# Mutating a nanobody against a predicted lactoylglutathione lyase

The target is a predicted lactoylglutathione lyase from Gammaproteobacteria.

Target sequence: MNSLSYLNIFSKDIERLSKFYCDVFGFKEIEESRSNYFIGFDTGVSKLGFSSFDAYDLLDIPKPVNEVKETHHVITFEANNIQEVDELTEKSIANGATLLKSPFNTYYGWYQSVLQDIDGNVYRISTM

Starting nanobody, numbered sequentially along the chain: EVQLVESGGGVVQPGGSLRLSCAASGFTFSDSFEYWYRQAAGIERELIASIMLGGYINYVDSVKGRFTISRDNSENTMYLQMNSLRAEDTGLYYCAKLFLKKNPETGNYTILGRVWGQGTLVTVSS

Folding the sequences together gives this model.
């Protein structure tokens, strides 16, 4: 079975953005992967990475002309229970996240909040 | 300074009902996350019910259908109606509020503070 091993977020300041996720979620850094271009975290099942804008050239990825605020992806971090959803939402706000939707029950029985990190990337904290 | 005072605890037989109140006094803000927790002897404090921004209400599975959380903003009071009580519901019940302030220009919230009540004891005789 193939699996998703890494999700990478491009950032102009990978130290600042990665610290936000470390402070909110407590992910452990994969220190052997650290460079001037990259910081990676182990999230258990998969990895979350932060790539500097230099990575566009390094990987032959076309650079965006303007910063795009249109949302095409939503990252979901799984919480263990409803209390943890609430606690991580509070930590997110305390660390500068924008709360787009406070914790709520979905029609299909999930409990989640919707936020933006300090760079504007949208994520959810969810439990099923 | 905000203070929360719980009331309504007591001794009740299994199958009985109690209504807990959490009255807020002092300066308060309209935006908050509001919670009821309980703590039984030898067990960590656990969330049981909440009211979030936008009025979204949630319960843990063990109390769904038996407990109802509500609030009266005109009296700054939150309630927990507890029906069909069981021996395992015995414990010290706390309310808590996390106060938030919305920046009207950005829409961003900041946390102003968290306040806990002193707790009210509920005993369900087995």
């Amino acid at each position: 079975m193939n699996s998703l091993s890494y999700l990478n977020i491009f950032s102009k300041d990978i130290e600042r953005l990665s610290k936000f996720y470390c402070d909110v979620f407590g992910f452990k850094e994969i220190e052997e992967s650290r460079s001037n271009y990259f910081i990676g975290f182990d999230t258990g099942v998969s990895k979350l990475g932060f790539s500097s804008f230099d990575a566009y050239d390094l990987l032959d990825i076309p650079k965006p002309v303007n910063e795009v605020k249109e949302t095409h992806h939503v990252i979901t971090f799984e919480a263990n229970n409803i209390q943890e959803v609430d606690e991580l939402t509070e930590k997110s706000i305390a660390n500068g996240a924008t709360l787009l939707k406070s914790p709520f029950n979905t029609y299909y029985g999930w409990y989640q909040s919707v936020l933006q990190d300090i760079d504007g990337n949208v994520y959810r904290i969810s439990t099923m | 300074e905000v203070q929360l005072v719980e009331s309504g605890g007591g001794v009740v037989q299994p199958g009985g009902s109690l209504r807990l109140s959490c009255a807020a006094s002092g300066f308060t803000f309209s935006d908050s996350f509001e919670y009821w927790y309980r703590q039984a002897a030898g067990i960590e404090r656990e969330l049981i019910a909440s009211i979030m921004l936008g009025g979204y209400i949630n319960y843990v599975d063990s109390v769904k259908g038996r407990f109802t959380i509500s609030r009266d903003n005109s009296e700054n009071t939150m309630y927990l109606q507890m029906n069909s009580l069981r021996a395992e519901d015995t414990g010290l019940y706390y309310c808590a509020k996390l106060f938030l302030k919305k920046n009207p220009e950005t829409g961003n919230y900041t946390i102003l503070g968290r306040v806990w009540g002193q707790g009210t004891l509920v005993t369900v005789s087995s």

All structures and binding changes here are computed predictions, and none has been confirmed by measurement.

The first variant makes Y109->L in the nanobody's CDR3, replacing a tyrosine that rests against the target's L99. The mutation is predicted to reduce affinity. The model cannot place this variant reliably, but leucine may be a poor substitute for the ring's broad face.

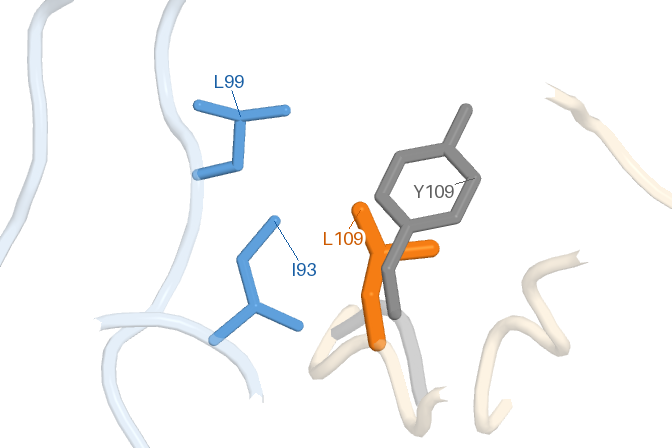
Y109->L near the target's I93 and L99, with the old side chain in gray, the new one in orange and target residues in blue. Dashes in these pictures mark polar contacts in a single prediction; some don't hold up in repeat predictions, and the text doesn't count them.

Next come S32->Y, I57->T and L98->F. In CDR1, S32 has no steady contact. CDR2's I57 makes a backbone hydrogen bond to the target's N105, and CDR3's L98 touches the target's E90. Applied to the starting design, these mutations are expected to strongly disfavor binding. No dependable structure emerges, and their effects cannot be separated.

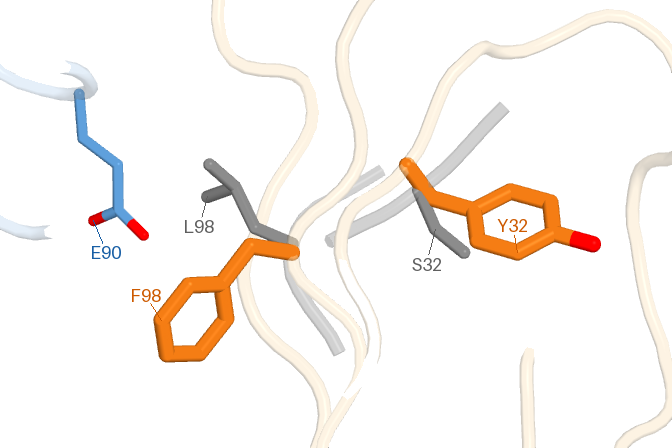
L98->F and S32->Y, shown with the target's E90.

Y56->S and Y109->V replace a CDR2 tyrosine lying against the target's K101 and F104, and the CDR3 tyrosine on the target's L99. This variant's predicted engagement with the target fades. Its contacts are uncertain, though the result again fits a preference for tyrosine at 109.

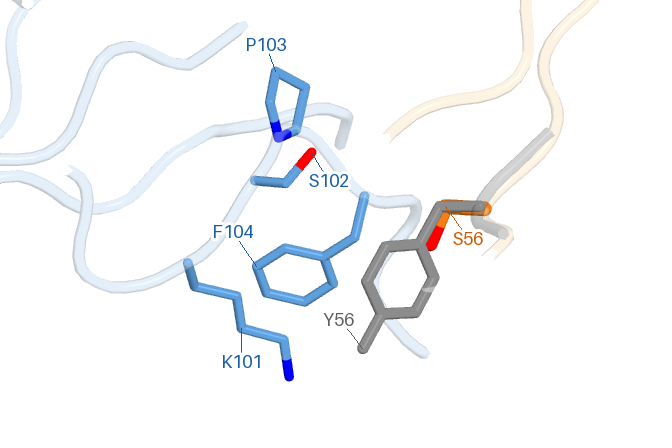
Y56->S beside the target's K101, S102, P103 and F104.

M52->V, L53->M and N58->V all fall in CDR2. M52 touches the target's D86 and P103, while L53 contacts the target's S102 and forms a backbone hydrogen bond with it. N58 sits against the target's I82 and Y111 and hydrogen-bonds to N105. Per the model, the set greatly impairs recognition. The new arrangement is unresolved, but short, branched valines may lack methionine's reach and asparagine's bonding ability.

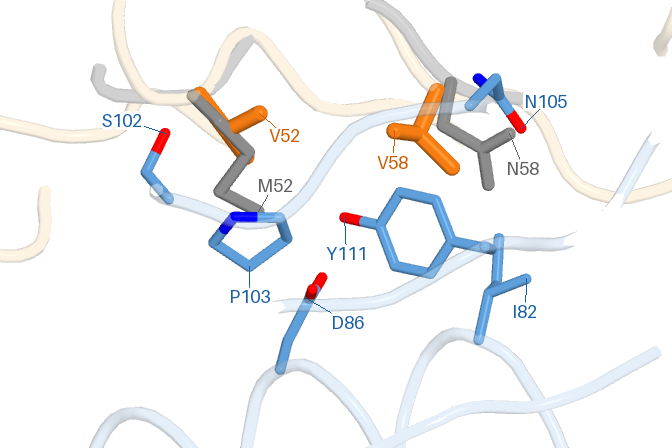
M52->V and N58->V, laid onto the earlier design's pose, with the target's I82, D86, P103, N105 and Y111.

F33->W enlarges a CDR1 ring that meets the target's helix at T89, E90 and I93, along with strand residue L99. It is predicted to enhance affinity and becomes the best design so far. Tryptophan keeps the helix contacts, trades L99 for the target's P103 and hydrogen-bonds to S102, so its longer reach may explain the gain. Neighbors adjust too: the nanobody's Y35 moves its hydrogen bond from the target's E90 to D86, and its L53 loses the backbone bond.

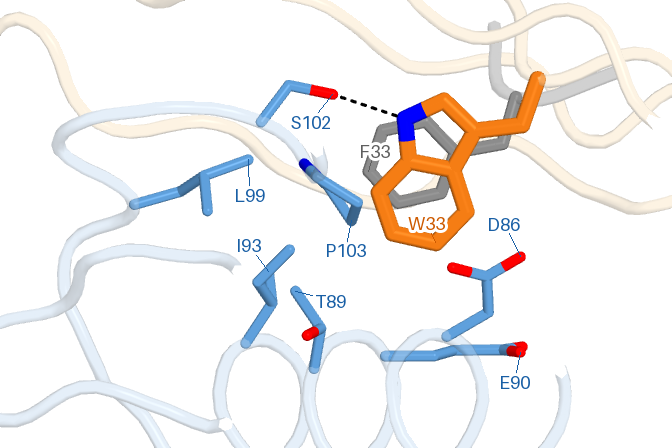
F33->W among the target's T89, E90, I93, L99, S102 and P103.

On top of that come Y56->V, L98->F and I111->A. Y56 now touches the target's F104 and N105. In CDR3, L98 and I111 both contact the target's E90, and I111 also reaches I93. Together the mutations favor binding in the model, and all are kept.

The nanobody shifts on the target. Its F98 spreads over the target's E90, I93 and A94, its A111 retains I93, and its V56 only grazes the surface. The nanobody's Y35 returns to the target's E90, and its S50 gains a hydrogen bond to the target's D86. Wider coverage of the helix plausibly helps, though no mutation is tested alone.

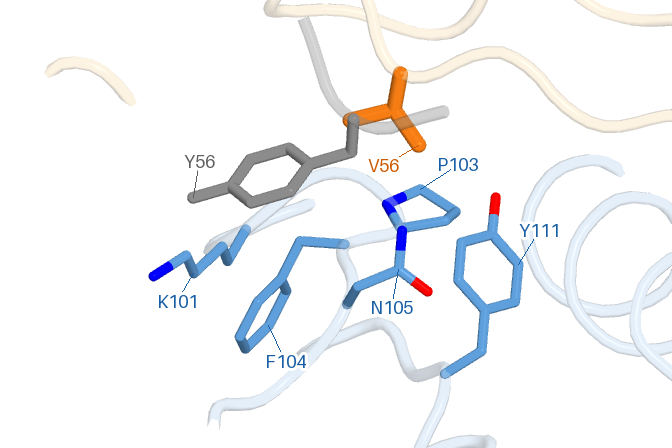
Y56->V near the target's K101, P103, F104, N105 and Y111.

N58->Y replaces the CDR2 asparagine, which now touches the target's I82 and Y111 and hydrogen-bonds to the latter. Engagement is expected to weaken, so asparagine stays. Tyrosine keeps only I82, and the bond from the nanobody's S50 to the target's D86 disappears. The site seems to suit a compact polar group better than a large ring.

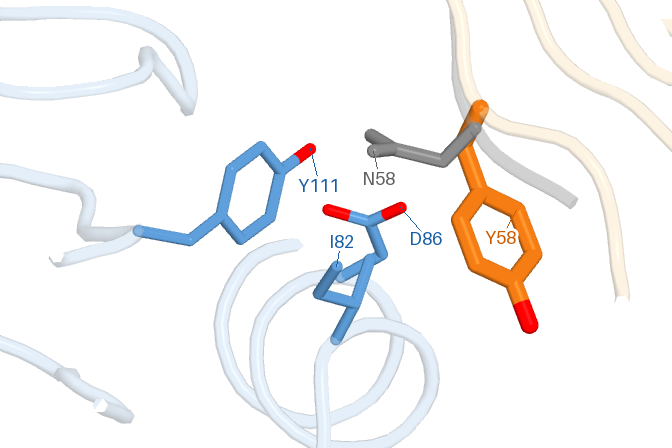
N58->Y beside the target's I82, D86 and Y111.

W33->F restores the original CDR1 residue, alongside Y59->L in CDR2. W33 spans the target's T89, E90, I93, L99 and P103 and bonds to S102, while Y59 makes a backbone hydrogen bond to the target's Q83. Per the model, the pair enhances recognition, giving a new best design so far.

F33 keeps the helix and L99 contacts, and L59 just brushes Q83. The nanobody's L53 regains its backbone bond to the target's S102, and its N58 adds a hydrogen bond to the target's D86. Since tryptophan did better earlier, either the preferred ring depends on its surroundings or Y59->L outweighs the reversal.

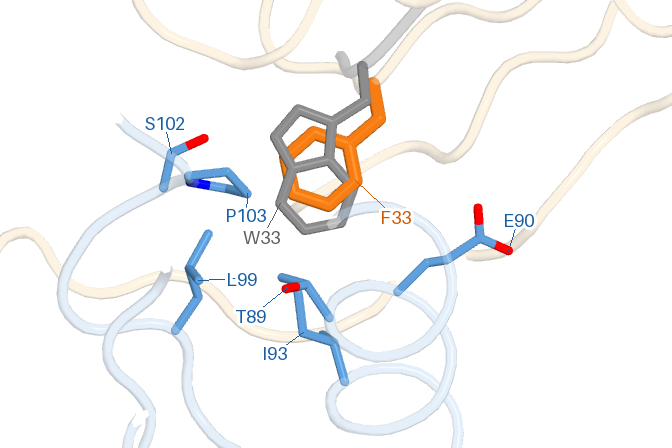
W33->F among the target's T89, E90, I93, L99, S102 and P103.

The next variant combines Y35->K, V56->I and F98->P. CDR1's Y35 touches and hydrogen-bonds to the target's E90, V56 rests on the target's Y111, and F98 covers the target's E90, I93 and A94. Predicted affinity falls sharply, with no trustworthy structure to inspect. Losing both rings from the helix could be responsible, and proline may also distort CDR3.

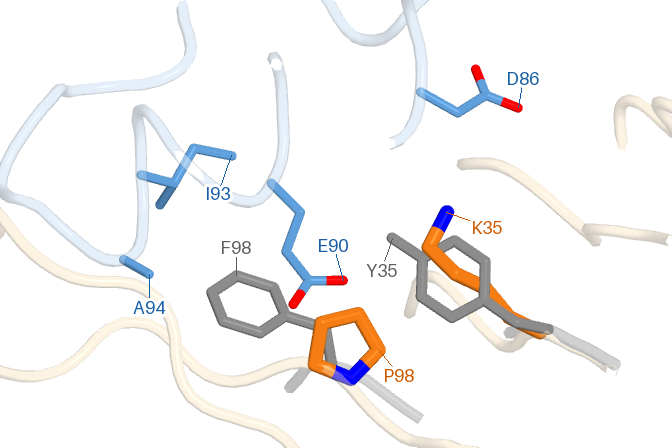
F98->P and Y35->K, laid onto the earlier design's pose, with the target's D86, E90, I93 and A94.

F33->Q and N108->V change the ring bridging the target's helix and L99, and a CDR3 asparagine against the target's T98 and L100. Applied to the best design so far, they strongly disfavor modelled binding. Valine keeps the asparagine's contacts, whereas glutamine only skims the target. That points toward lost hydrophobic packing at 33, without isolating it.

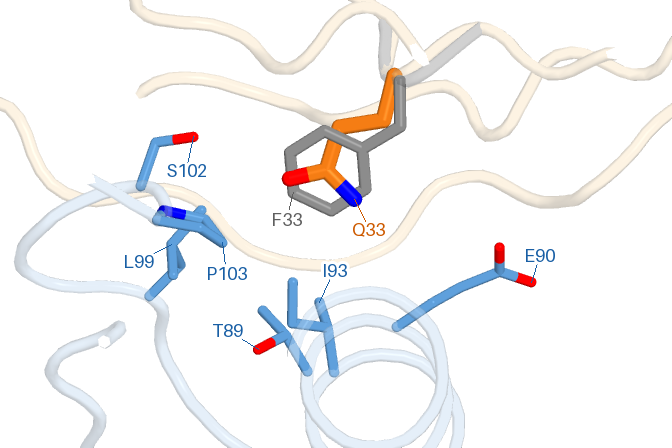
F33->Q near the target's T89, E90, I93, L99, S102 and P103.

S50->G, T110->D and R114->Y come next. CDR2's S50 hydrogen-bonds to the target's D86. In CDR3, T110 lightly touches the target's I93 and T98, and R114 forms a salt bridge with the target's E90. Predicted engagement fades steeply, and the variant's placement is unclear. Removing partners for acidic residues while adding negative charge probably suits this acidic helix poorly.

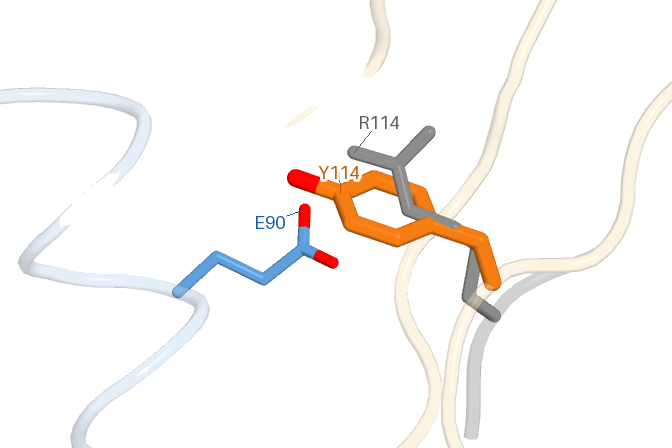
R114->Y, laid onto the earlier design's pose, with the target's E90.

Another variant carries L53->W, N58->L and Y109->W. L53 contacts the target's S102, and N58 bonds to the target's D86 and Y111 while touching I82. Y109 lies on the target's L99, with a hydrogen bond joining their backbones. The model expects recognition to be badly impaired. It offers no reliable geometry, but leucine cannot make asparagine's side-chain bonds, which may contribute.

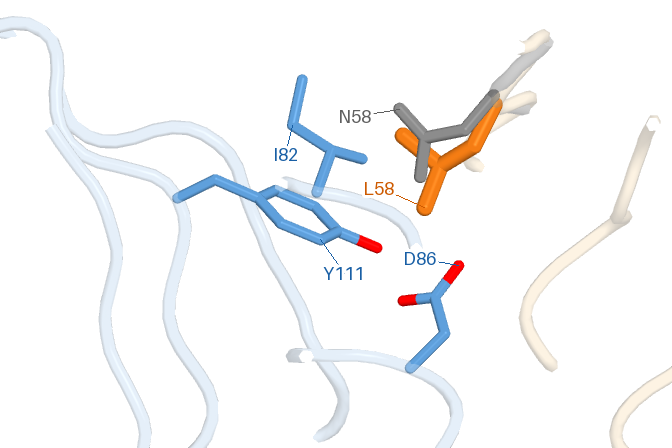
N58->L, laid onto the earlier design's pose, with the target's I82, D86 and Y111.

L100->A and R114->H both alter CDR3, where the nanobody's L100 rests against the target's I93 and its R114 pairs with the target's E90. The prediction is a large loss of affinity. Alanine makes no lasting contact, and histidine touches E90 with a hydrogen bond in place of the salt bridge. Both the thinner packing and histidine's mostly neutral charge could be costly.

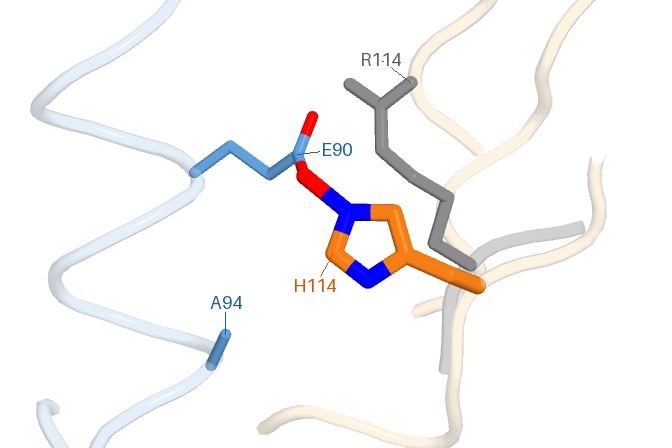
R114->H beside the target's E90 and A94.

L53->I and F98->W change the leucine against the target's S102 and the ring over the target's E90, I93 and A94. The pair is computed to disfavor binding heavily. Isoleucine keeps the backbone bond to S102 but loses the packing, tryptophan loses I93, and the nanobody's Y35 no longer bonds to E90. Both swaps are chemically conservative, which suggests that shape matters here.

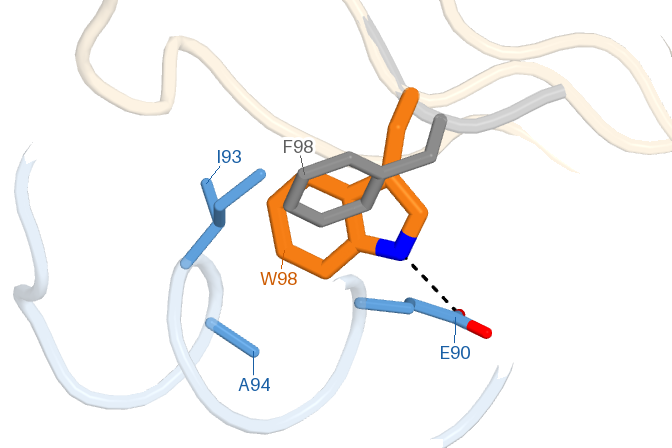
F98->W beside the target's E90, I93 and A94.

F33->L, L100->I and R114->F replace the ring on the target's helix and L99, the leucine on the target's I93, and the arginine paired with the target's E90. Expected engagement drops a long way. The nanobody's L33 and I100 make only glancing contacts, its F114 touches E90 without a charge to offer, and its Y35 loses the hydrogen bond. Looser packing and the missing salt bridge are likely causes.

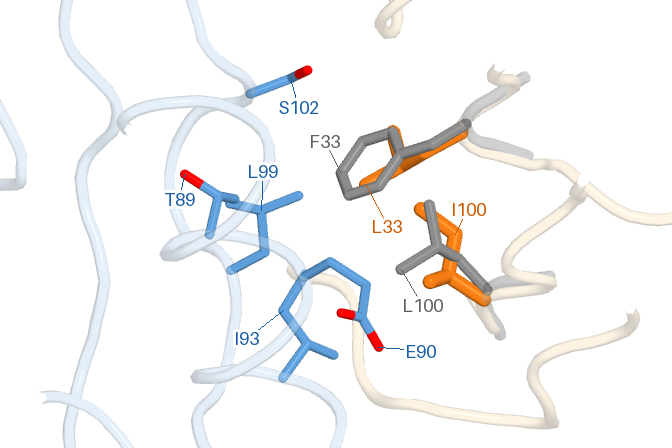
F33->L and L100->I near the target's T89, E90, I93, L99 and S102.

F33->H and R114->D change the same helix-facing ring and salt-bridging arginine. Per the model, they impair recognition and are not kept. Histidine hydrogen-bonds to the target's E90 and S102 but gives up T89, I93 and L99. Aspartate makes no stable contact, perhaps repelled by E90, and the nanobody's F98 slips off the target's I93 and A94. The new bonds apparently do not cover these losses.

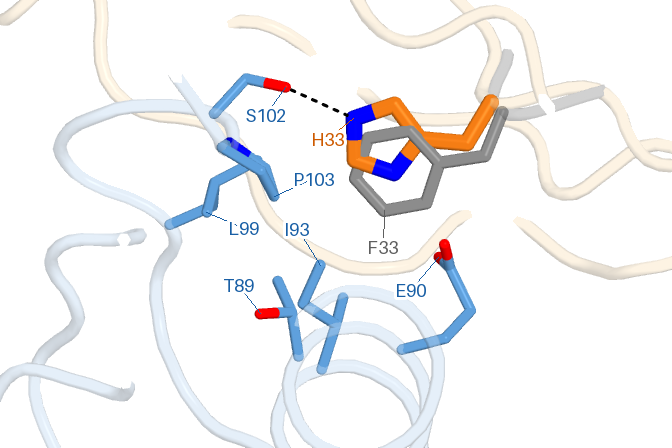
F33->H among the target's T89, E90, I93, L99, S102 and P103.

The best design overall carries Y56->V, Y59->L, L98->F and I111->A, with position 33 back at phenylalanine. It is predicted to bind far better than the start, and its interface is modelled with confidence.

Final sequence: EVQLVESGGGVVQPGGSLRLSCAASGFTFSDSFEYWYRQAAGIERELIASIMLGGVINLVDSVKGRFTISRDNSENTMYLQMNSLRAEDTGLYYCAKFFLKKNPETGNYTALGRVWGQGTLVTVSS

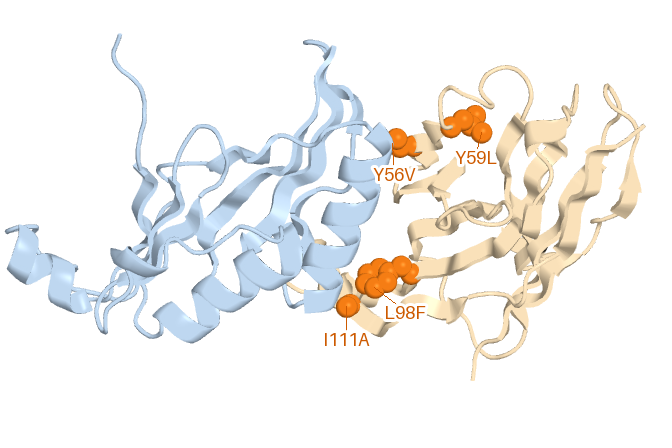
The whole final complex, with the target in pale blue, the nanobody in pale orange and the side chains that differ from the start as orange spheres.

The predictions favor a binder that covers the hydrophobic patch around the target's I93, A94 and L99 while satisfying the nearby acids. The nanobody's F33, F98, L100 and Y109 supply that cover. Position 33 does best with phenylalanine or tryptophan, while 56 and 111 tolerate smaller side chains. The target's E90 is met by a positive charge at nanobody position 114 and a tyrosine at 35. The target's D86 takes hydrogen bonds from compact polar residues at 50 and 58, and leucine at 53 fits against the target's S102.

The clearest things to avoid, each tested alone, are leucine at 109 and tyrosine at 58. Less directly, the combined variants argue against a polar or smaller residue at 33, proline or tryptophan at 98, and giving up the arginine at 114.